# A minibinder against a dihydrodipicolinate reductase family protein from Campylobacterales

Target sequence: MKTYNVAIVGASGAVGQELIKGLEHSSFPIKKFVPLASVRSAGKKIKAFNKDHEILETTHEVFEKEEIDIAFFSAGGSVSEEFATSASKTSLVIDNTSFLGWIKSTFSRA

Starting binder: MVKVKSKRGKIVEVGPGVRLVILLPSTEPSVLRSFVRDLGEIMRNSPDDPEALVDLADKYDAPVYAVEN

Predicted starting complex, target first:
């Protein structure tokens, strides 16, 4: 069974916490869980999967560096606008924002 | 390269070097939890079936965009 490196951008927010609960209470095939946030939050801990995880800074390089396969964005439209393109180069992106403008200007419509 | 027609009528081309972006429009806890459960099932059972991801997005009325590297 294949397992995946999963990142959540905005992991400490309300939507991020619900996504974590979903991952914990399902049979989601996770290899590595990577919580991401702003530099202000980097280095802080977040509890998931019955252990503490260090929050890493969201950067353009982190998605390749951490070998992320699936990236959830739950930190608002401006964060998605800045970083989702970088994530999409190596991962499936699930973006929980209503700001479609960045999608239309950044990606080909399917 | 596989062409997949979504419920929204758009053709999504999926193949090597193509990534998908799914815009999940709801913040309701029950919707978030069911989406994650359904995605996990796809990733366990049908990881190489790009139509499964498009069908998932259609179930949640979530737009899908294709990204080429």
């Amino acid at each position: 069974m294949k397992t995946y490196n999963v990142a959540i951008v905005g992991a400490s927010g309300a939507v991020g916490q619900e996504l974590i609960k979903g991952l914990e209470h399902s049979s989601f095939p996770i290899k590595k869980f990577v919580p991401l946030a702003s530099v202000r939050s980097a280095g802080k801990k977040i509890k998931a999967f019955n252990k503490d995880h260090e929050i890493l800074e969201t950067t353009h390089e982190v998605f390749e560096k951490e070998e992320i396969d699936i990236a959830f964005f739950s930190a608002g439209g401006s964060v998605s606008e800045e970083f989702a393109t970088s994530a999409s180069k190596t991962s499936l992106v699930i973006d929980n924002t209503s700001f479609l403008g960045w999608i239309k200007s950044t990606f080909s419509r399917a | 390269m596989v062409k997949v027609k979504s419920k929204r009528g758009k053709i999504v081309e999926v193949g090597p070097g193509v990534r998908l972006v799914i815009l999940l429009p709801s913040t309701e806890p029950s919707v978030l939890r069911s989406f994650v459960r359904d995605l996990g099932e796809i990733m366990r059972n049908s990881p190489d079936d790009p139509e499964a991801l498009v069908d998932l997005a259609d179930k949640y009325d979530a737009p899908v965009y294709a990204v080429e590297n």

All structures are computer models, and the effects on binding are estimates that have not been tested experimentally.

## The first strand and the helix ends

The first variant is Ile11Met/Ile22Asn/Leu23Tyr. Ile11 makes no lasting target contact. Ile22 pairs its backbone with target Val93 and Asp95 and rests on target Leu92 and Ile94, while Leu23 meets target Asp95 and Ile103. Predicted affinity is lower, so the starting binder remains the parent. Asn22 loses the pairing and Tyr23 moves to target Asn96. A polar side chain probably suits this hydrophobic strand poorly.

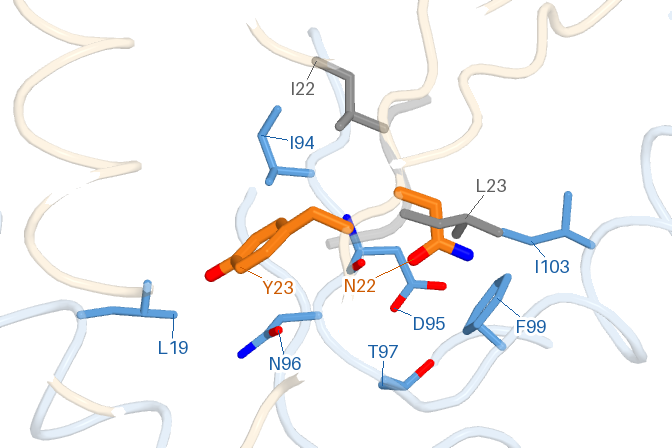
Ile22Asn and Leu23Tyr near target Ile94, Asp95 and Asn96, with old side chains gray, new ones orange and target residues blue. Each close-up shows one of several predicted models, with close polar atoms joined by dashes; the text follows the consensus of the predictions, so the two can differ.

In Arg19Tyr/Leu24Asp/Tyr65Met, Arg19 starts against target Ser88, Thr90 and Ser91, Leu24 makes backbone hydrogen bonds to target Asp95 and Asn96, and Tyr65 touches target Ile103. The variant is predicted to destabilize the complex. Met65 keeps its partner, but the binder shifts: Tyr19 replaces Ile22 in pairing with target Val93, and Asp24 releases target Asp95. Disturbed strand alignment is a likely cause.

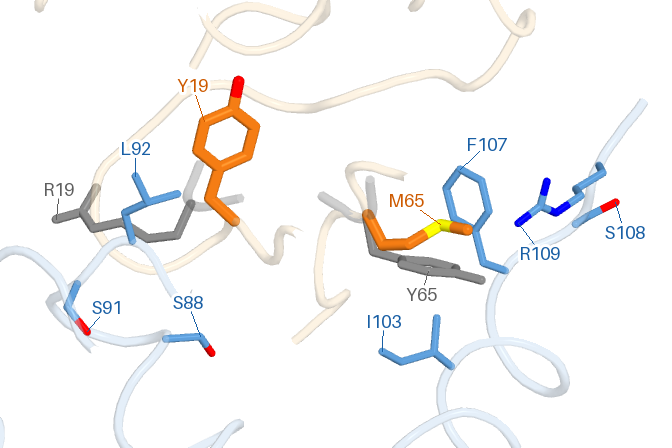
Arg19Tyr and Tyr65Met with target Ser88, Ser91 and Ile103.

Pro29Asn/Arg44Trp alters both ends of the first helix. Pro29 touches target Glu18; Arg44 lies on target Met1, Ser27 and Pro29, hydrogen bonding to the serine's backbone. Predicted affinity is much higher, and this becomes the parent. Asn29 keeps its contact, Trp44 covers target Met1 and Pro29, and binder Leu39 now reaches target Phe72. The broad indole ring may suit the nonpolar methionine and proline better than arginine does, though neither mutation is tested alone.

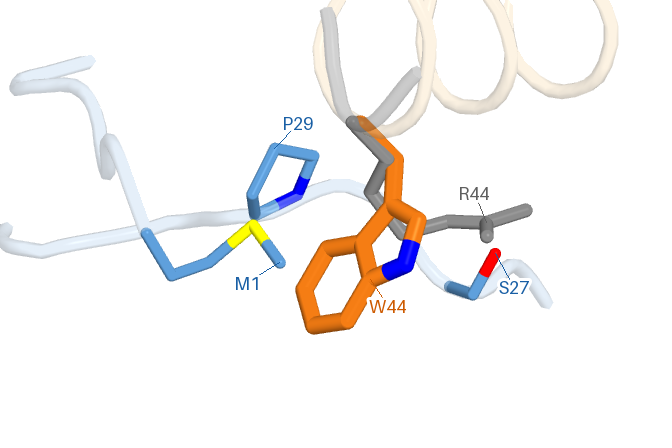
Arg44Trp beside target Met1, Ser27 and Pro29.

## The paired strands and their surroundings

Leu24Ser/Leu53Gly/Val67Ile changes the backbone-bonded Leu24, along with Leu53, which contacts target Leu92, and Val67, which contacts target Ser88 and Phe107. Predicted affinity falls sharply. Ile67 adds target Thr85, but Gly53 loses its contact, Ser24 only grazes the target, and pairing frays at binder Leu20 and Ile22. Glycine removes a hydrophobic support and tends to weaken helices, which may loosen the neighboring strand.

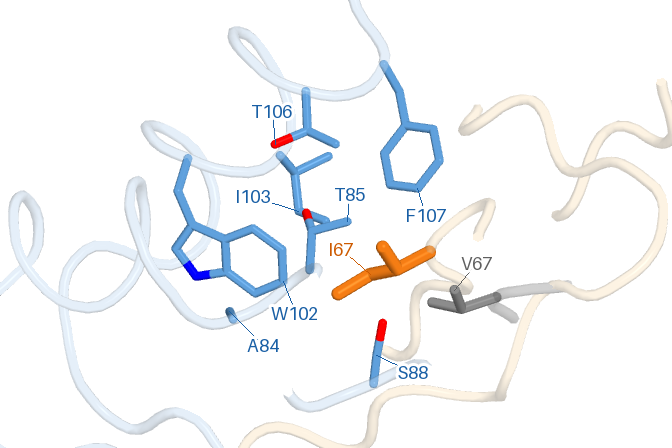
Val67Ile near target Thr85, Ser88 and Phe107.

Next comes Arg19Ala/Ile22Trp/Leu32Ile. In the parent, Arg19 spans target Ser88, Thr90 and Ser91, Ile22 pairs with the target strand over its Ile94, and Leu32 sits against target Val15, Glu18 and Leu19. The combination is predicted to destabilize the complex strongly. Trp22 and Ile32 keep the same partners, whereas Ala19 reaches only target Ser88. Lost reach may contribute, but the contacts do not explain so large a change.

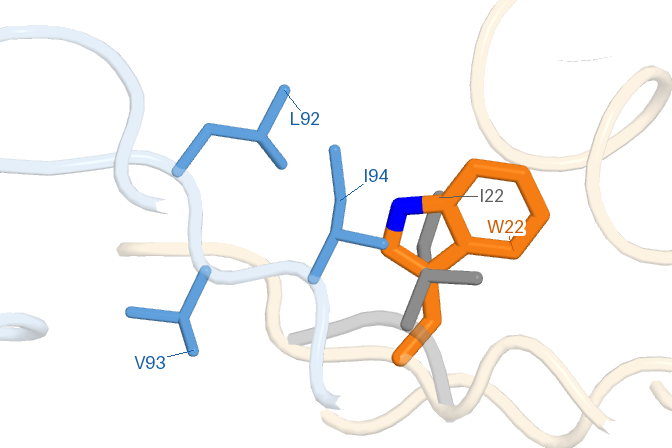
Ile22Trp beside target Leu92, Val93 and Ile94.

Leu23Tyr/Leu32Asp/Val36Phe replaces three hydrophobic residues. Leu23 touches target Asp95, Leu100 and Ile103, Leu32 lies on the target helix around Val15, and Val36 fits among target Gly22, Leu23, Phe28 and Phe72. Predicted affinity is far lower. Tyr23 adds hydrogen bonds to the backbone of target Thr97 and Phe99, but Asp32 disengages and Phe36 trades target Phe28 for Leu19. A carboxylate is probably unwelcome on a largely nonpolar patch bordered by target Glu18.

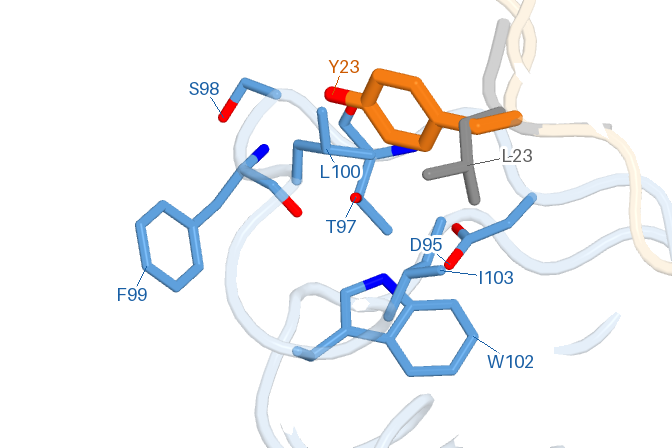
Leu23Tyr among target Asp95, Thr97, Phe99 and Ile103.

## The helix face and the strand edges

Arg19Lys/Thr27Ser/Gly40Ala makes three conservative changes. Arg19 lies along target Ser88, Thr90 and Ser91, Thr27 touches target Val15, and Gly40 only brushes target Phe28 and Pro29. The variant is predicted to stabilize the complex and takes over as parent. Lys19 covers the same residues, Ser27 makes lighter contact, Ala40 settles on target Phe28, and binder Trp44 hydrogen bonds to the backbone of target Ser27. Alanine may help by filling a small gap and favoring the helix, although its contribution is not isolated.

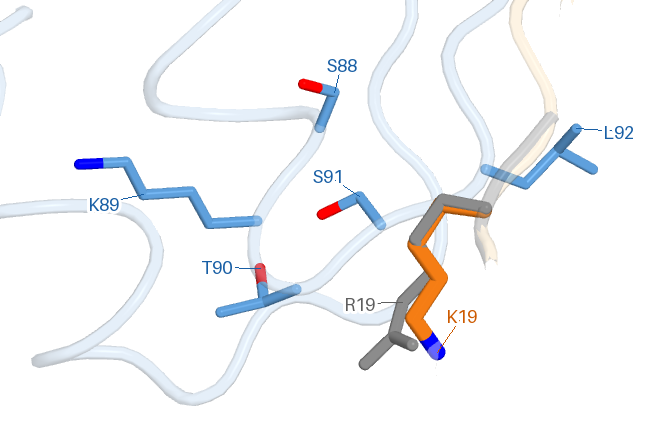
Arg19Lys alongside target Ser88, Thr90 and Ser91.

With Leu39Tyr/Asn69Ile, the residues replaced are Leu39, which rests on target Phe28 and Phe72, and Asn69, which touches target Lys89 and hydrogen bonds to the backbone of target Ser88. Predicted affinity drops steeply, and the model cannot place the binder reliably. Tyrosine could crowd the aromatic pocket, and isoleucine has no hydrogen-bonding side chain, but there are no dependable contacts to check either idea.

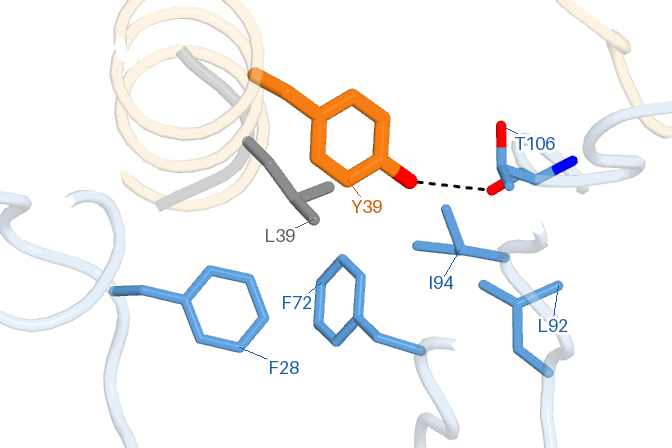
Leu39Tyr with target Phe28, Phe72 and Ile94.

Leu23Val/Ala40Leu shrinks the residue touching target Asp95 and Ile103 and enlarges the one touching target Phe28. The pair is predicted to destabilize the complex. Val23 exchanges target Asp95 for Leu100, and Leu40 meets target Leu23 instead of Phe28. Binder Val36, Leu39 and Met43 also leave that ring, suggesting that extra bulk at position 40 displaces the helix.

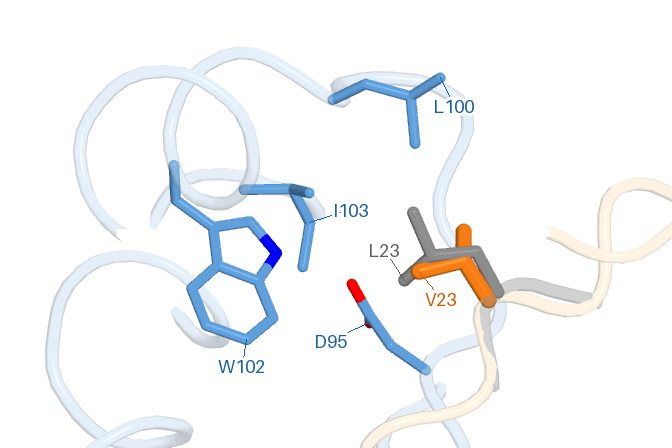
Leu23Val near target Asp95, Leu100 and Ile103.

In Lys19Ser/Val21Met/Leu24Trp, Lys19 initially covers target Ser88, Thr90 and Ser91, Val21 contacts target Val93 and Trp102, and Leu24 bonds to target Asp95 and Asn96. Predicted affinity decreases. Ser19 retains only target Ser88, now with a hydrogen bond, Met21 adds target Ala84 and Phe107, and Trp24 preserves the backbone bonds. Binder Leu32, Arg33 and Val36 each lose a partner, so gains on the strand may cost the helix its fit.

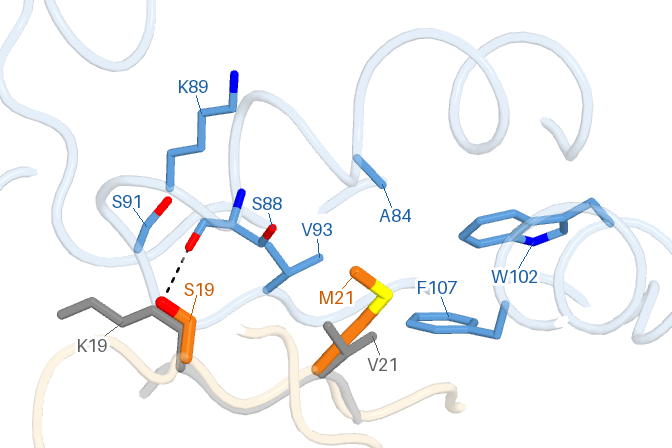
Val21Met and Lys19Ser with target Ser88, Val93, Trp102 and Phe107.

Lys19Leu/Leu39Val/Tyr65Leu puts aliphatic replacements at Lys19, beside target Ser88, Thr90 and Ser91, at Leu39, on target Phe28 and Phe72, and at Tyr65, on target Ile103. A large destabilization is predicted, and no trustworthy binding arrangement emerges. Both variants that replace Leu39 end this way, hinting that its size and shape matter, though each carries other mutations.

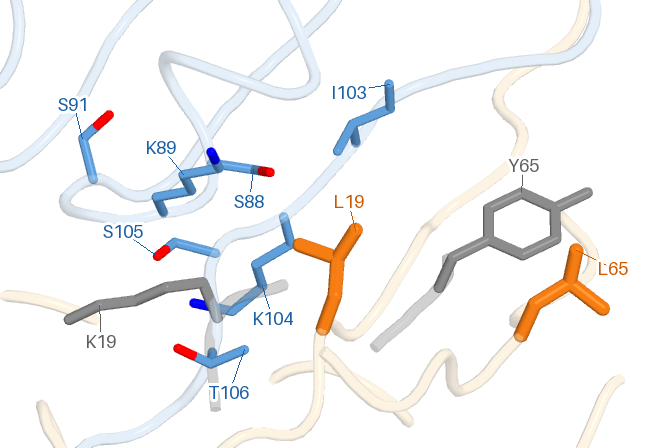
Lys19Leu and Tyr65Leu near target Ser88, Ser91 and Ile103.

Leu24Glu/Leu53Ile revisits Leu24, with its backbone bonds to target Asp95 and Asn96, and Leu53, which leans on target Leu92. Predicted affinity is much lower. Ile53 keeps its partner, but Glu24 and binder Ser26 both lose their bonds to target Asn96. Aspartate, serine and glutamate at position 24 all accompany lost backbone bonds, so a hydrophobic side chain may hold this loop in shape.

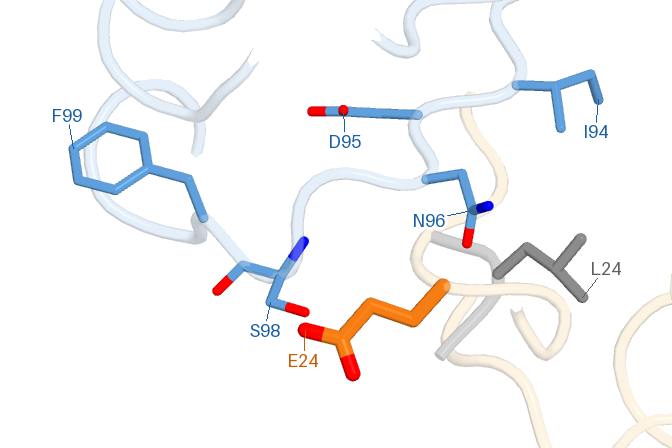
Leu24Glu beside target Ile94, Asp95 and Asn96.

## The pocket around target Phe28 and Phe72

Val36Leu/Asp48Lys/Tyr65Asp involves Val36, nestled among target Gly22, Leu23, Phe28 and Phe72; Asp48, salt-bridged to target Lys2; and Tyr65, on target Ile103. Together the mutations are predicted to destabilize the complex substantially. Leu36 swaps target Phe28 for Leu19, Lys48 finds a salt bridge with target Asp69, and Asp65 moves to target Phe107. Crowding in the pocket and a charge against a nonpolar surface are both plausible causes.

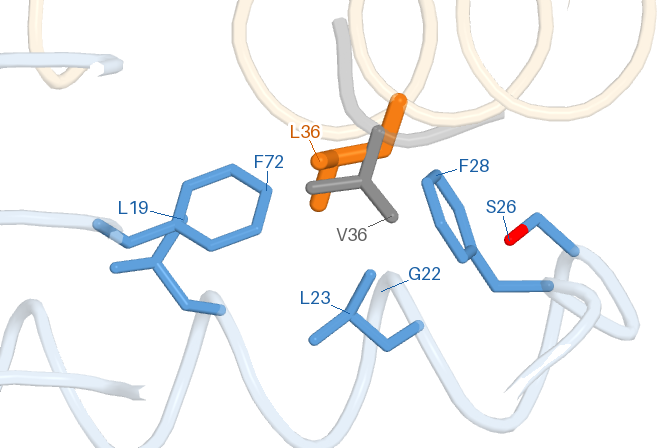
Val36Leu among target Leu19, Gly22, Leu23, Phe28 and Phe72.

Leu23Trp/Ser26Asp/Val36Met changes the same pocket residue, plus Leu23, on target Asp95 and Ile103, and Ser26, which has a backbone hydrogen bond to target Asn96. Here predicted affinity is far below the parent's. Trp23 bonds to the backbone of target Thr97, but Asp26 loses its hydrogen bond and binder Leu32 leaves target Val15 and Glu18. Like phenylalanine and leucine, Met36 gains target Leu19 at the expense of Phe28, suggesting that larger residues reposition the helix.

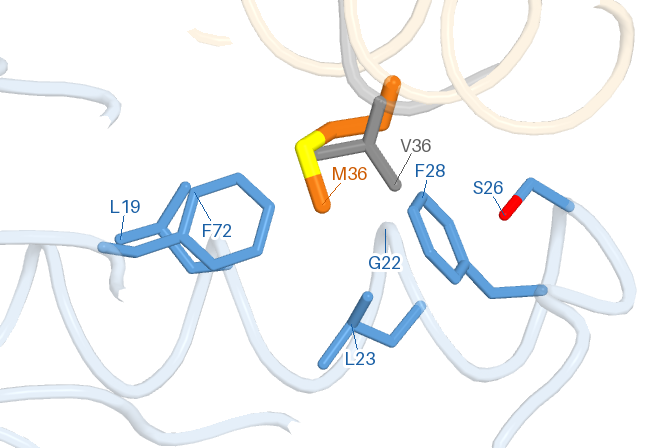
Val36Met with target Leu19, Leu23, Phe28 and Phe72.

## Around target Trp102 and Glu18

Val21Ile/Asn29Pro enlarges Val21, which touches target Val93 and Trp102, and restores proline in place of Asn29, which touches target Glu18. Predicted affinity is essentially unchanged, and the parent stays. Ile21 adds target Ser88 and Phe107, while Pro29 keeps the asparagine's contact. This points toward Trp44 as the source of the earlier gain, unless the two mutations here offset each other.

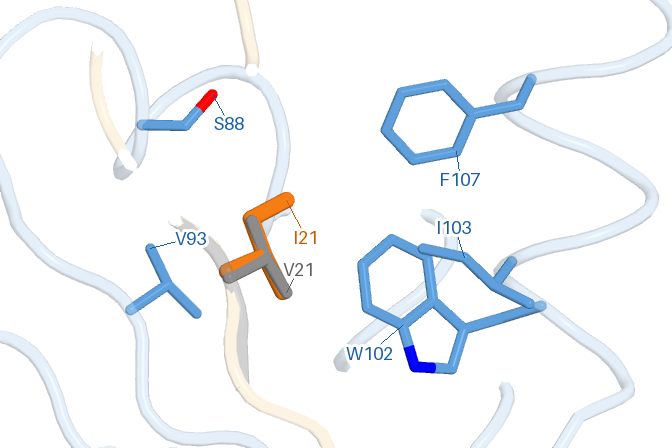
Val21Ile near target Ser88, Val93, Trp102 and Phe107.

Arg33Tyr/Asn69Asp replaces two polar residues. Arg33 forms a salt bridge with target Glu18, touches target Lys21 and hydrogen bonds to target His25; Asn69 engages target Ser88 and Lys89. The variant is predicted to destabilize the complex. Tyr33 lies on target Lys21, Gly22 and His25 without either polar interaction, and Asp69 makes no lasting contact despite the nearby lysine. Losing these polar links probably accounts for the decline.

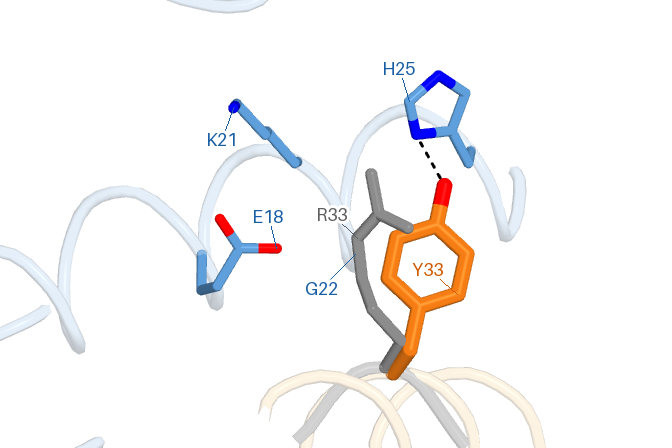
Arg33Tyr beside target Glu18, Lys21, Gly22 and His25.

## What the target wants from a binder

The best design carries Arg19Lys/Thr27Ser/Pro29Asn/Gly40Ala/Arg44Trp. Its predicted affinity is much higher than the starting binder's, and its interface is modeled with confidence.

Final binder: MVKVKSKRGKIVEVGPGVKLVILLPSSENSVLRSFVRDLAEIMWNSPDDPEALVDLADKYDAPVYAVEN

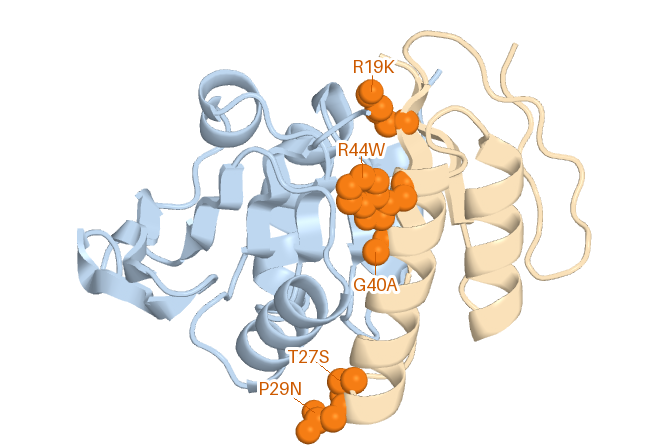
The final complex, with the target pale blue, the binder pale orange and side chains that differ from the start as orange spheres.

The predictions favor a binder strand, positions 20 to 24, that pairs with target Val93 and Asp95 and carries hydrophobic side chains: valine or isoleucine at 21, isoleucine at 22, and leucine at 23 and 24. Around it, they favor a long, basic residue at 19, Leu53 against target Leu92, Tyr65 against target Ile103 and a hydrogen-bonding Asn69.

On the binder helix, they favor closely fitted nonpolar residues: Leu32 on target Val15 and Leu19, and Val36, Leu39, Ala40 and Met43 around target Phe28. Trp44 covers target Met1 and Pro29, while Arg33 and Asp48 complement the charges of target Glu18 and Lys2.

Because every variant combines mutations, these preferences are inferences. The predictions argue against polar replacements at 22, 24 and 32, extra bulk at 36 and 40, and resizing Leu39. New local contacts do not appear to repay a loss of strand pairing or helix fit.